A site that mixes charged arginines with proline, tryptophan and exposed loop backbone poses a chemical problem: a binder must cover nonpolar surface while leaving polar groups satisfied. Here that site belongs to a Terrabacteria protein containing the allosteric (dimerisation) domain of 2-isopropylmalate synthase LeuA, and the binder is an antibody Fv. Nothing was made or tested; all structures and outcomes are computed.

Target: MGMMARLRVAGVRVERTPGRVAVSVNLLHNDTMLSARVERPAGESAGVQVAAEAAVEAVRKAAAPGTAFTLQRASSHLVSAGPAVVAHIVVETPRGQEHLVGSALGRGGPLEDAAVAAVVDAVDRRLAWLLRR

Starting binder: VH: EVQLVQSGAEVKKPGSSVKVSCKASGYTLDNVLVSWVRQAPGQGLEWMGEISTNYGTTYYAQKFQGRVTITADESTSTAYMELSSLRSEDTAVYYCARLLPETGILLGYWGQGTLVTVSS VL: NFMLTQPHSVSESPGKTVTISCTRSSGSIKSSYVQWYQQRPGSAPTTVIYRNSKRPSGVPDRFSGSIDSSSNSASLTISGLKTEDEADYYCQSFDSSTDSSVFGGGTKLTVL

Backbone model:
């Protein structure tokens, strides 16, 4: 019985000030907190995109050797259950590139929360390959 | 300088098992990929499997599934490969190799090899 | 798994250029990186090319690697051939559908 890899959203904070949007993300990777904050001028990026960028930045802090994450796109979509976010991440590994896709429902809350959850969903599929302990 | 030092040559009877060790010096096996590759006399390289020491996740070639077990002990910086139900065709030199994390070279360091001879 | 097919042997004179092919049997050669290993008799393999075309530190720039999508193959090219280049050469790639590494059958390079 080995240790199982875990990645969970611990917190998402969205700060909006005149002309700017910032998202702070805390991910719990096993017992380690991975944190990142991304700030962009308002109007350059949707809050969903900024949140996904922050989530990817937090993930990078635990990236396995030779592994690099790039957010290609995070976008919202209306499905029958309400809004959802889809995140597309390209991962460069020593073996080649991998394309990861994850999604999450908005569940009536801020879509930035769903954006972070979508990134986590995408990475979780290959967690033991992609993250260091 | 990083070195991978493997255990010495072994002579085994058919039906037995062998456990080859691969000790890293100058660094830990923490958060690395360690692969095992064998080479029968006069033959090419054959991938057996690997362990990602991140979480102890293992991957095995289909041919060896059920007979091979790859483990790592981070406290001693040692990886192990155990092959069971040995046959004469398992006679080979067994190599460990590891990822060079700073450059991303997949099998960047190789051990010296361990000859395992299976004979009655 | 897919197979990687290499010629059994190649030979060429010192100072000349040799190319060793590595053809993938199914799926695209571009799906995963190709590595090349040199193995001299009695020794462990060493990496001469990784990620299709990159050289590890200490490997001469007369070693080069390339990918050709139209033939679904990788190539190792050694220019300015030296007698010390005489060795076995293996290509290797990763099969993501089975999480397995695949080696080519190997090519013996003879320098005449």
């Amino acid at each position: 019985m080995g240790m199982m890899a875990r990645l969970r959203v611990a917190g998402v904070r969205v700060e909006r000030t005149p002309g700017r949007v910032a998202v702070s993300v805390n991910l719990l990777h096993n017992d380690t907190m991975l944190s990142a904050r991304v700030e962009r001028p308002a109007g350059e990026s949707a809050g969903v995109q900024v949140a996904a960028e922050a989530a990817v930045e937090a993930v990078r802090k635990a990236a396995a050797p030779g592994t690099a994450f790039t957010l290609q796109r995070a976008s919202s979509h209306l499905v029958s259950a309400g809004p959802a976010v889809v995140a597309h991440i390209v991962v460069e590994t020593p073996r080649g590139q991998e394309h990861l896709v994850g999604s999450a429902l908005g569940r009536g809350g801020p879509l930035e929360d769903a954006a972070v959850a979508a990134v986590v969903d995408a990475v979780d599929r290959r967690l033991a390959w992609l993250l260091r302990r | 300088e990083v070195q991978l030092v493997q255990s010495g040559a072994e002579v085994k009877k058919p039906g037995s098992s062998v456990k080859v060790s691969c000790k890293a010096s100058g660094y830990t096996l923490d958060n690395v990929l360690v692969s095992w590759v064998r080479q029968a006399p006069g033959q090419g390289l054959e991938w057996m499997g690997e362990i990602s020491t991140n979480y102890g996740t293992t991957y095995y070639a289909q041919k060896f599934q059920g007979r091979v077990t790859i483990t790592a002990d981070e406290s001693t910086s040692t990886a192990y490969m155990e092959l069971s139900s040995l046959r004469s065709e398992d006679t080979a030199v067994y190599y460990c190799a590891r990822l060079l994390p700073e450059t991303g070279i997949l099998l960047g360091y190789w051990g010296q090899g361990t000859l395992v001879t299976v004979s009655s | 798994n897919f197979m990687l097919t290499q010629p059994h042997s190649v030979s060429e004179s010192p100072g000349k250029t040799v190319t060793i092919s590595c053809t993938r049997s199914s799926g695209s050669i571009k799906s995963s990186y190709v590595q090349w290993y040199q193995q001299r008799p009695g020794s462990a393999p060493t990496t001469v090319i990784y990620r299709n075309s990159k050289r590890p530190s200490g490997v001469p720039d007369r070693f080069s690697g390339s990918i050709d999508s139209s033939s679904n193959s990788a190539s190792l090219t050694i220019s300015g051939l030296k007698t010390e280049d005489e060795a076995d050469y293996y290509c290797q790639s990763f099969d993501s559908s089975t999480d397995s590494s695949v080696f080519g059958g190997g090519t013996k390079l003879t320098v005449l």

Numbering is sequential along each chain, with binder residues marked heavy or light. Each mutant is compared with the template, the best design so far.

## Mutant 1

Problem: Heavy N54 hydrogen-bonds to target L131 and R133 and rests against R132; heavy G104 grazes target G66 and P94. Would binding be better or worse after heavy N54K and G104Y?

Solution: Worse, the prediction suggests. No reliable pose emerges, so neither mutation can be singled out.

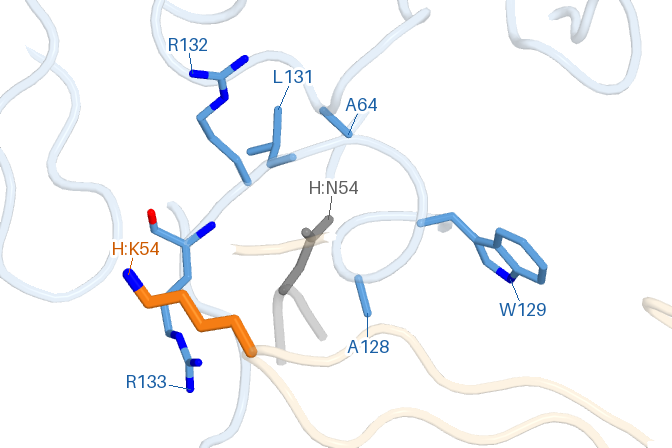
Heavy N54K overlaid on the template's pose, old side chain gray and new orange, with target residues including L131, R132 and R133 in blue. Each close-up shows one of several predicted models, with close polar atoms joined by dashes; the text follows the consensus of the predictions, so the two can differ.

## Mutant 2

Problem: Heavy Y55 packs broadly, including against target A5 and A128, and hydrogen-bonds to H29, N30 and the R132 backbone. Light R51 hydrogen-bonds to the target's G66 backbone. Predict how heavy Y55W with light R51Y affects complex formation.

Solution: It is predicted to be disfavoured. The pose is uncertain, though either mutation could sacrifice hydrogen bonding.

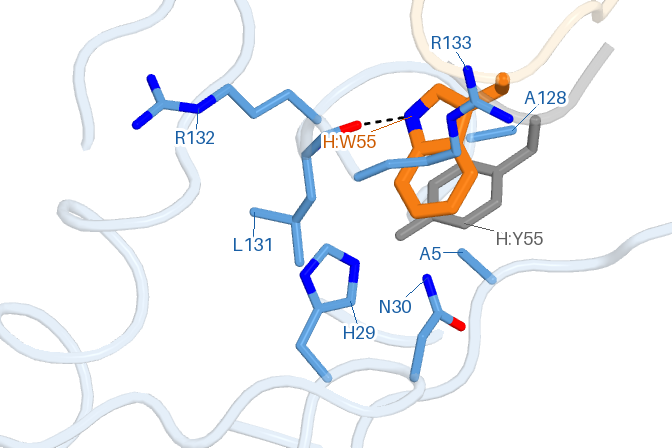
Heavy Y55W with target A5, H29, N30 and A128.

## Mutant 3

Problem: Heavy N54 holds the target's L131–R133 tail, while heavy G104 skims target G66 and P94. Does heavy N54R with G104E improve binding?

Solution: No, a predicted regression, without a dependable pose. Arginine, like lysine, may be repelled by the tail's arginines, but neither is tried alone.

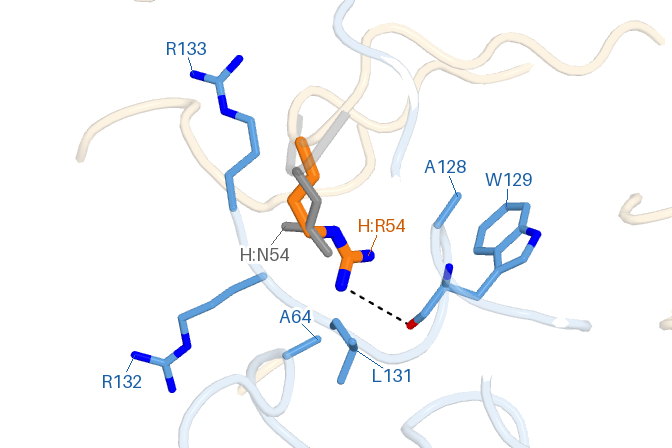
Heavy N54R with target L131, R132 and R133.

## Mutant 4

Problem: Heavy N54 hydrogen-bonds through its side chain to the target's L131 backbone. A basic question: what does heavy N54F do to affinity?

Solution: It reduces predicted affinity, and the pose is unresolved. Phenylalanine probably suffers because its ring offers no replacement hydrogen bond.

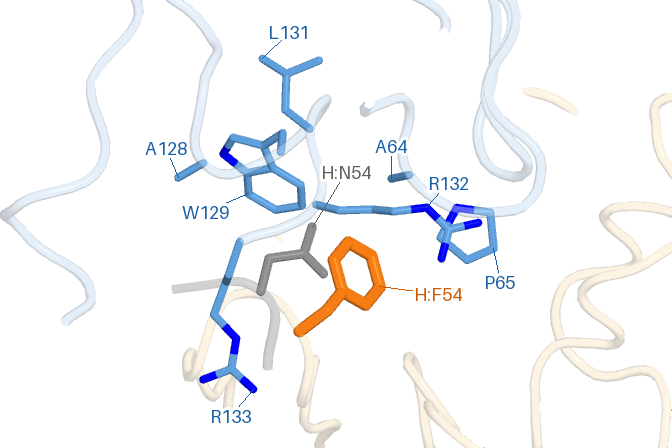
Heavy N54F with target A128, L131 and R132.

## Mutant 5

Problem: Heavy L33 brushes target R95 and W129; heavy L100 makes no lasting contact. Would binding be better or worse after heavy L33N and L100D?

Solution: Better, as modelled, and both enter the template. Heavy N33 only grazes target R95, heavy D100 gains no steady contact, and light D99 loses its salt bridge to target R126. The contacts neither explain the gain nor show which mutation earns it.

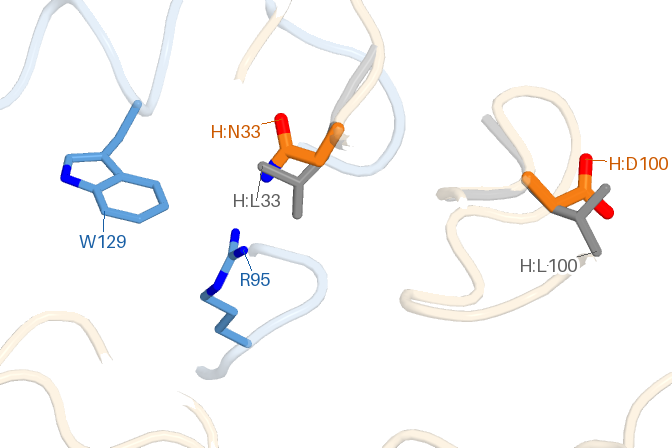
Heavy L33N and L100D with target R95 and W129.

## Mutant 6

Problem: Heavy G104 scarcely reaches target G66 and P94. Predict the effect of heavy G104L on complex formation.

Solution: It is predicted to be favoured, and the mutation is kept. Leucine lies against target P65 and G66, probably covering loop surface that glycine leaves bare. Packing also shifts elsewhere, with heavy E50 meeting target W129 and heavy L106 leaving target P94.

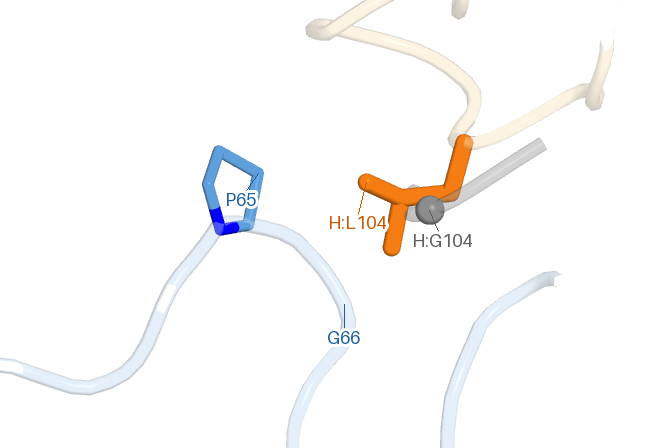
Heavy G104L with target P65 and G66.

## Mutant 7

Problem: Light S32 makes glancing contact with target R95 and G96. Is light S32R an improvement?

Solution: No, computed binding regresses, although arginine packs against target R95, hydrogen-bonds to the Q97 backbone and forms a salt bridge with E98. These gains may not repay the cost of desolvating and immobilising a long, charged side chain.

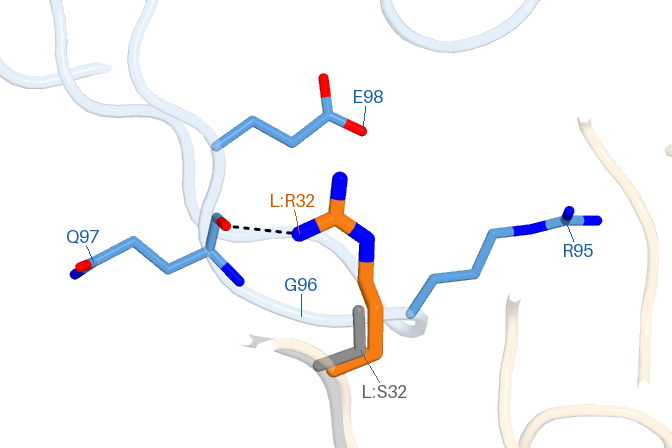
Light S32R with target R95, Q97 and E98.

## Mutant 8

Problem: Heavy N54 still hydrogen-bonds to target L131 and R133. What does heavy N54Y do to affinity?

Solution: It raises predicted affinity and joins the template, although heavy E74 loses its salt bridge to target R133. Tyrosine nestles against target H29, R132 and R133 and hydrogen-bonds to N30. Its hydroxyl plausibly distinguishes it from phenylalanine, though that was tried on an earlier template.

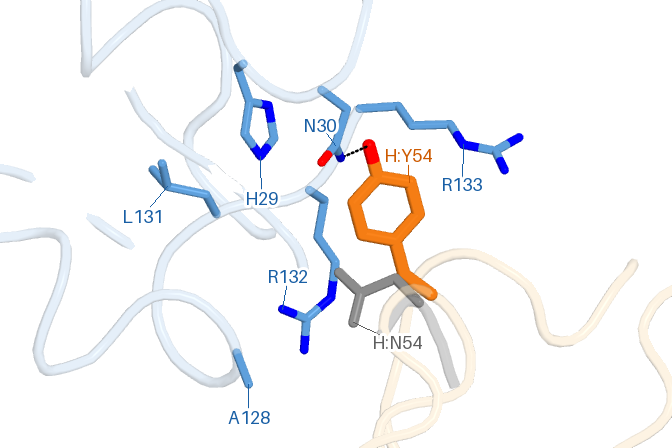
Heavy N54Y with target H29, N30, R132 and R133.

## Mutant 9

Problem: Heavy L99 leans on target P94. Would binding be better or worse after heavy L99E?

Solution: Worse, by prediction. Glutamate forms a salt bridge with target R132 but gives up P94, and light Y33 loses its hydrogen bond to target E92. Charge seems a poor substitute for nonpolar packing here.

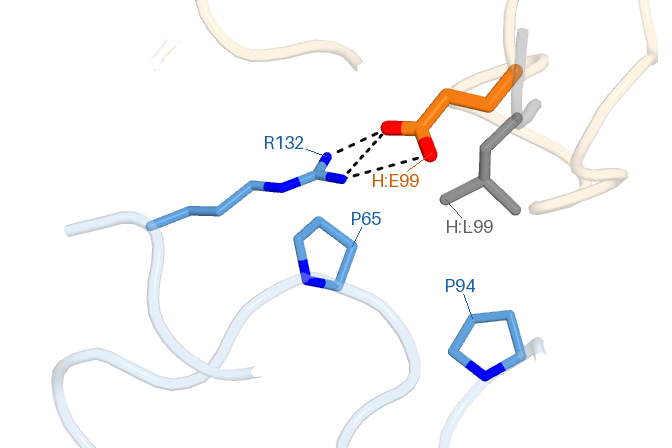
Heavy L99E with target P65, P94 and R132.

## Mutant 10

Problem: Heavy L104 covers target P65 and G66. Predict how heavy L104G affects complex formation.

Solution: It is predicted to be strongly disfavoured. Glycine merely brushes target G66 and P94, and salt bridges regained by heavy E50 and E74 apparently cannot make up for the missing side chain.

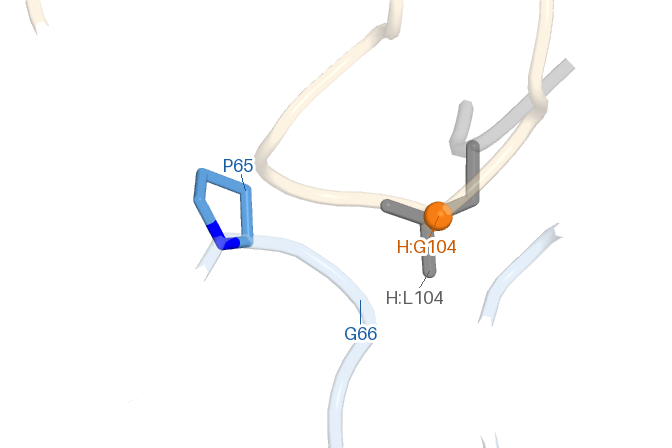
Heavy L104G with target P65 and G66.

## Mutant 11

Problem: Light Y33 lies along target P94, R95 and G96, hydrogen-bonding to E92 and, backbone to backbone, to R95. Does light Y33D improve binding?

Solution: No, a large regression is predicted, with no trustworthy pose. Aspartate is probably too short to cover this stretch and may repel target E92.

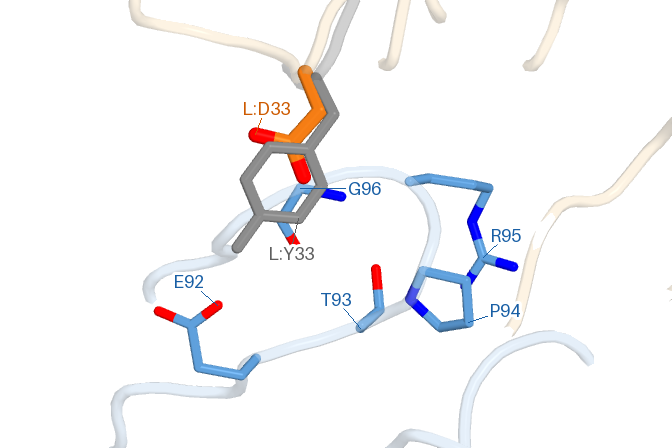
Light Y33D overlaid on the template's pose, with target E92 through G96.

## Mutant 12

Problem: Heavy L99 contacts target P94, and heavy L104 contacts target P65 and G66. What do heavy L99E and L104G together do to affinity?

Solution: They reduce modelled affinity. Glutamate meets target P65 and pairs with R132, while glycine makes only faint contact. Lost leucine packing is the likely cost, yet the drop is smaller than for heavy L104G alone, so the effects appear nonadditive.

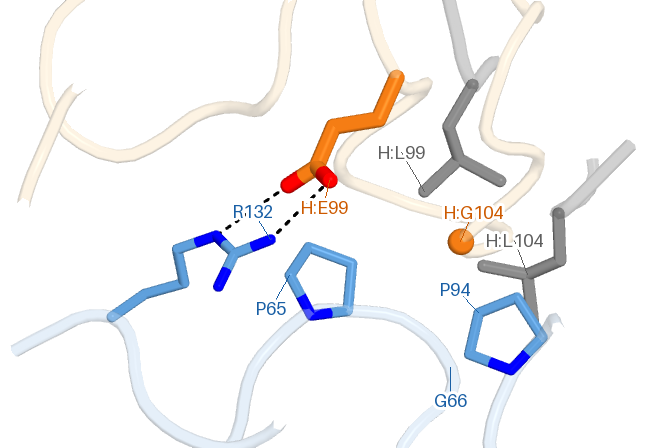
Heavy L99E and L104G with target P65, G66, P94 and R132.

## Mutant 13

Problem: Heavy L99 sits against target P94. Would binding be better or worse after heavy L99Y?

Solution: Far worse, as computed. No convincing pose is found; perhaps the rigid ring is too large for the space leucine occupies.

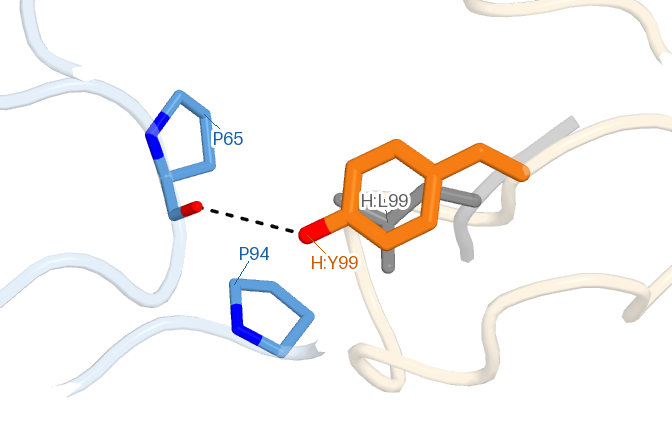
Heavy L99Y with target P65 and P94.

## Mutant 14

Problem: Light F94 presses against target R95 and W129. Predict the effect of light F94Y on complex formation.

Solution: It is predicted to be heavily disfavoured. Tyrosine keeps target R95 and hydrogen-bonds to it, but both it and heavy E50 lose their packing with target W129. Heavy Y54 also loses its bond to target N30. Accommodating the hydroxyl may shift the wider interface.

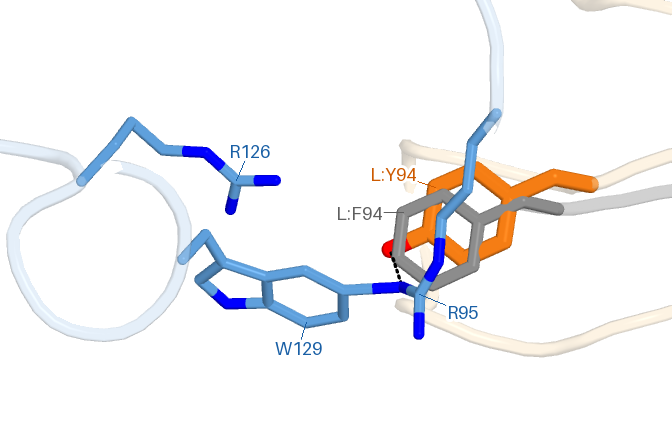
Light F94Y with target R95, R126 and W129.

## Mutant 15

Problem: Heavy Y55 now contacts target A5, L127 and A128 and hydrogen-bonds to H29 and the L131 backbone; heavy L99 meets target P94. Is heavy Y55M with L99V an improvement?

Solution: No, predicted binding falls sharply, leaving no reliable pose. Methionine lacks the ring and hydroxyl, and valine shortens the reach; either could be responsible.

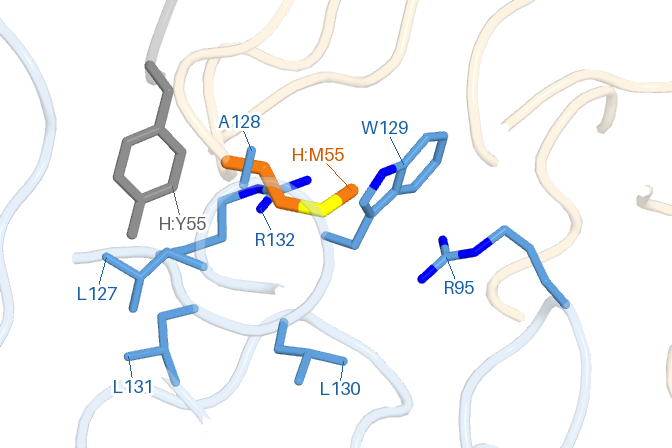
Heavy Y55M overlaid on the template's pose, with target L127, A128 and L131.

## Mutant 16

Problem: Heavy E50 rests on target W129, and heavy P101 on target P65. What do heavy E50F and P101V do to affinity?

Solution: They greatly reduce expected affinity, and the pose is uncertain. Phenylalanine might crowd the interface, or losing proline might loosen CDR-H3.

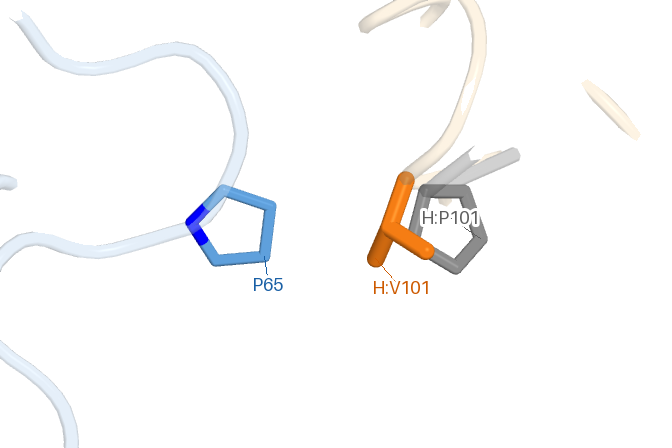
Heavy P101V overlaid on the template's pose, with target P65.

## What the target wants

The best design carries heavy L33N, N54Y, L100D and G104L. It is predicted to bind far better than the start, with moderate confidence in its interface.

Final binder: VH: EVQLVQSGAEVKKPGSSVKVSCKASGYTLDNVNVSWVRQAPGQGLEWMGEISTYYGTTYYAQKFQGRVTITADESTSTAYMELSSLRSEDTAVYYCARLDPETLILLGYWGQGTLVTVSS VL: NFMLTQPHSVSESPGKTVTISCTRSSGSIKSSYVQWYQQRPGSAPTTVIYRNSKRPSGVPDRFSGSIDSSSNSASLTISGLKTEDEADYYCQSFDSSTDSSVFGGGTKLTVL

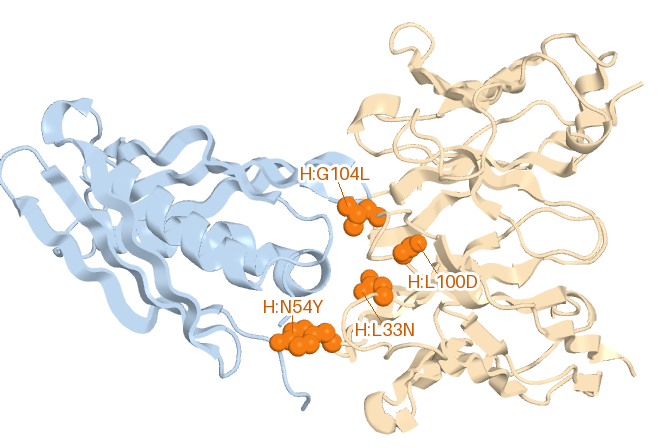
The final complex, target pale blue and binder pale orange, with side chains that differ from the start as orange spheres.

The predictions favour leucines at heavy 99 and 104 against the target's P94 and P65 loops, and tyrosine at heavy 54 to combine packing with hydrogen bonding. They also favour light Y33 along target E92–G96 and light F94 against target R95 and W129. Heavy E50, Y55 and P101 look worth keeping, though they are changed only in paired mutations. Heavy Y59 and light D99, never varied, also hold target W129 in the model.

The predictions argue against glycine at heavy 104, glutamate or tyrosine at heavy 99, phenylalanine at heavy 54, arginine at light 32, aspartate at light 33 and tyrosine at light 94. Above all, they discourage trading established packing for a new salt bridge or hydrogen bond.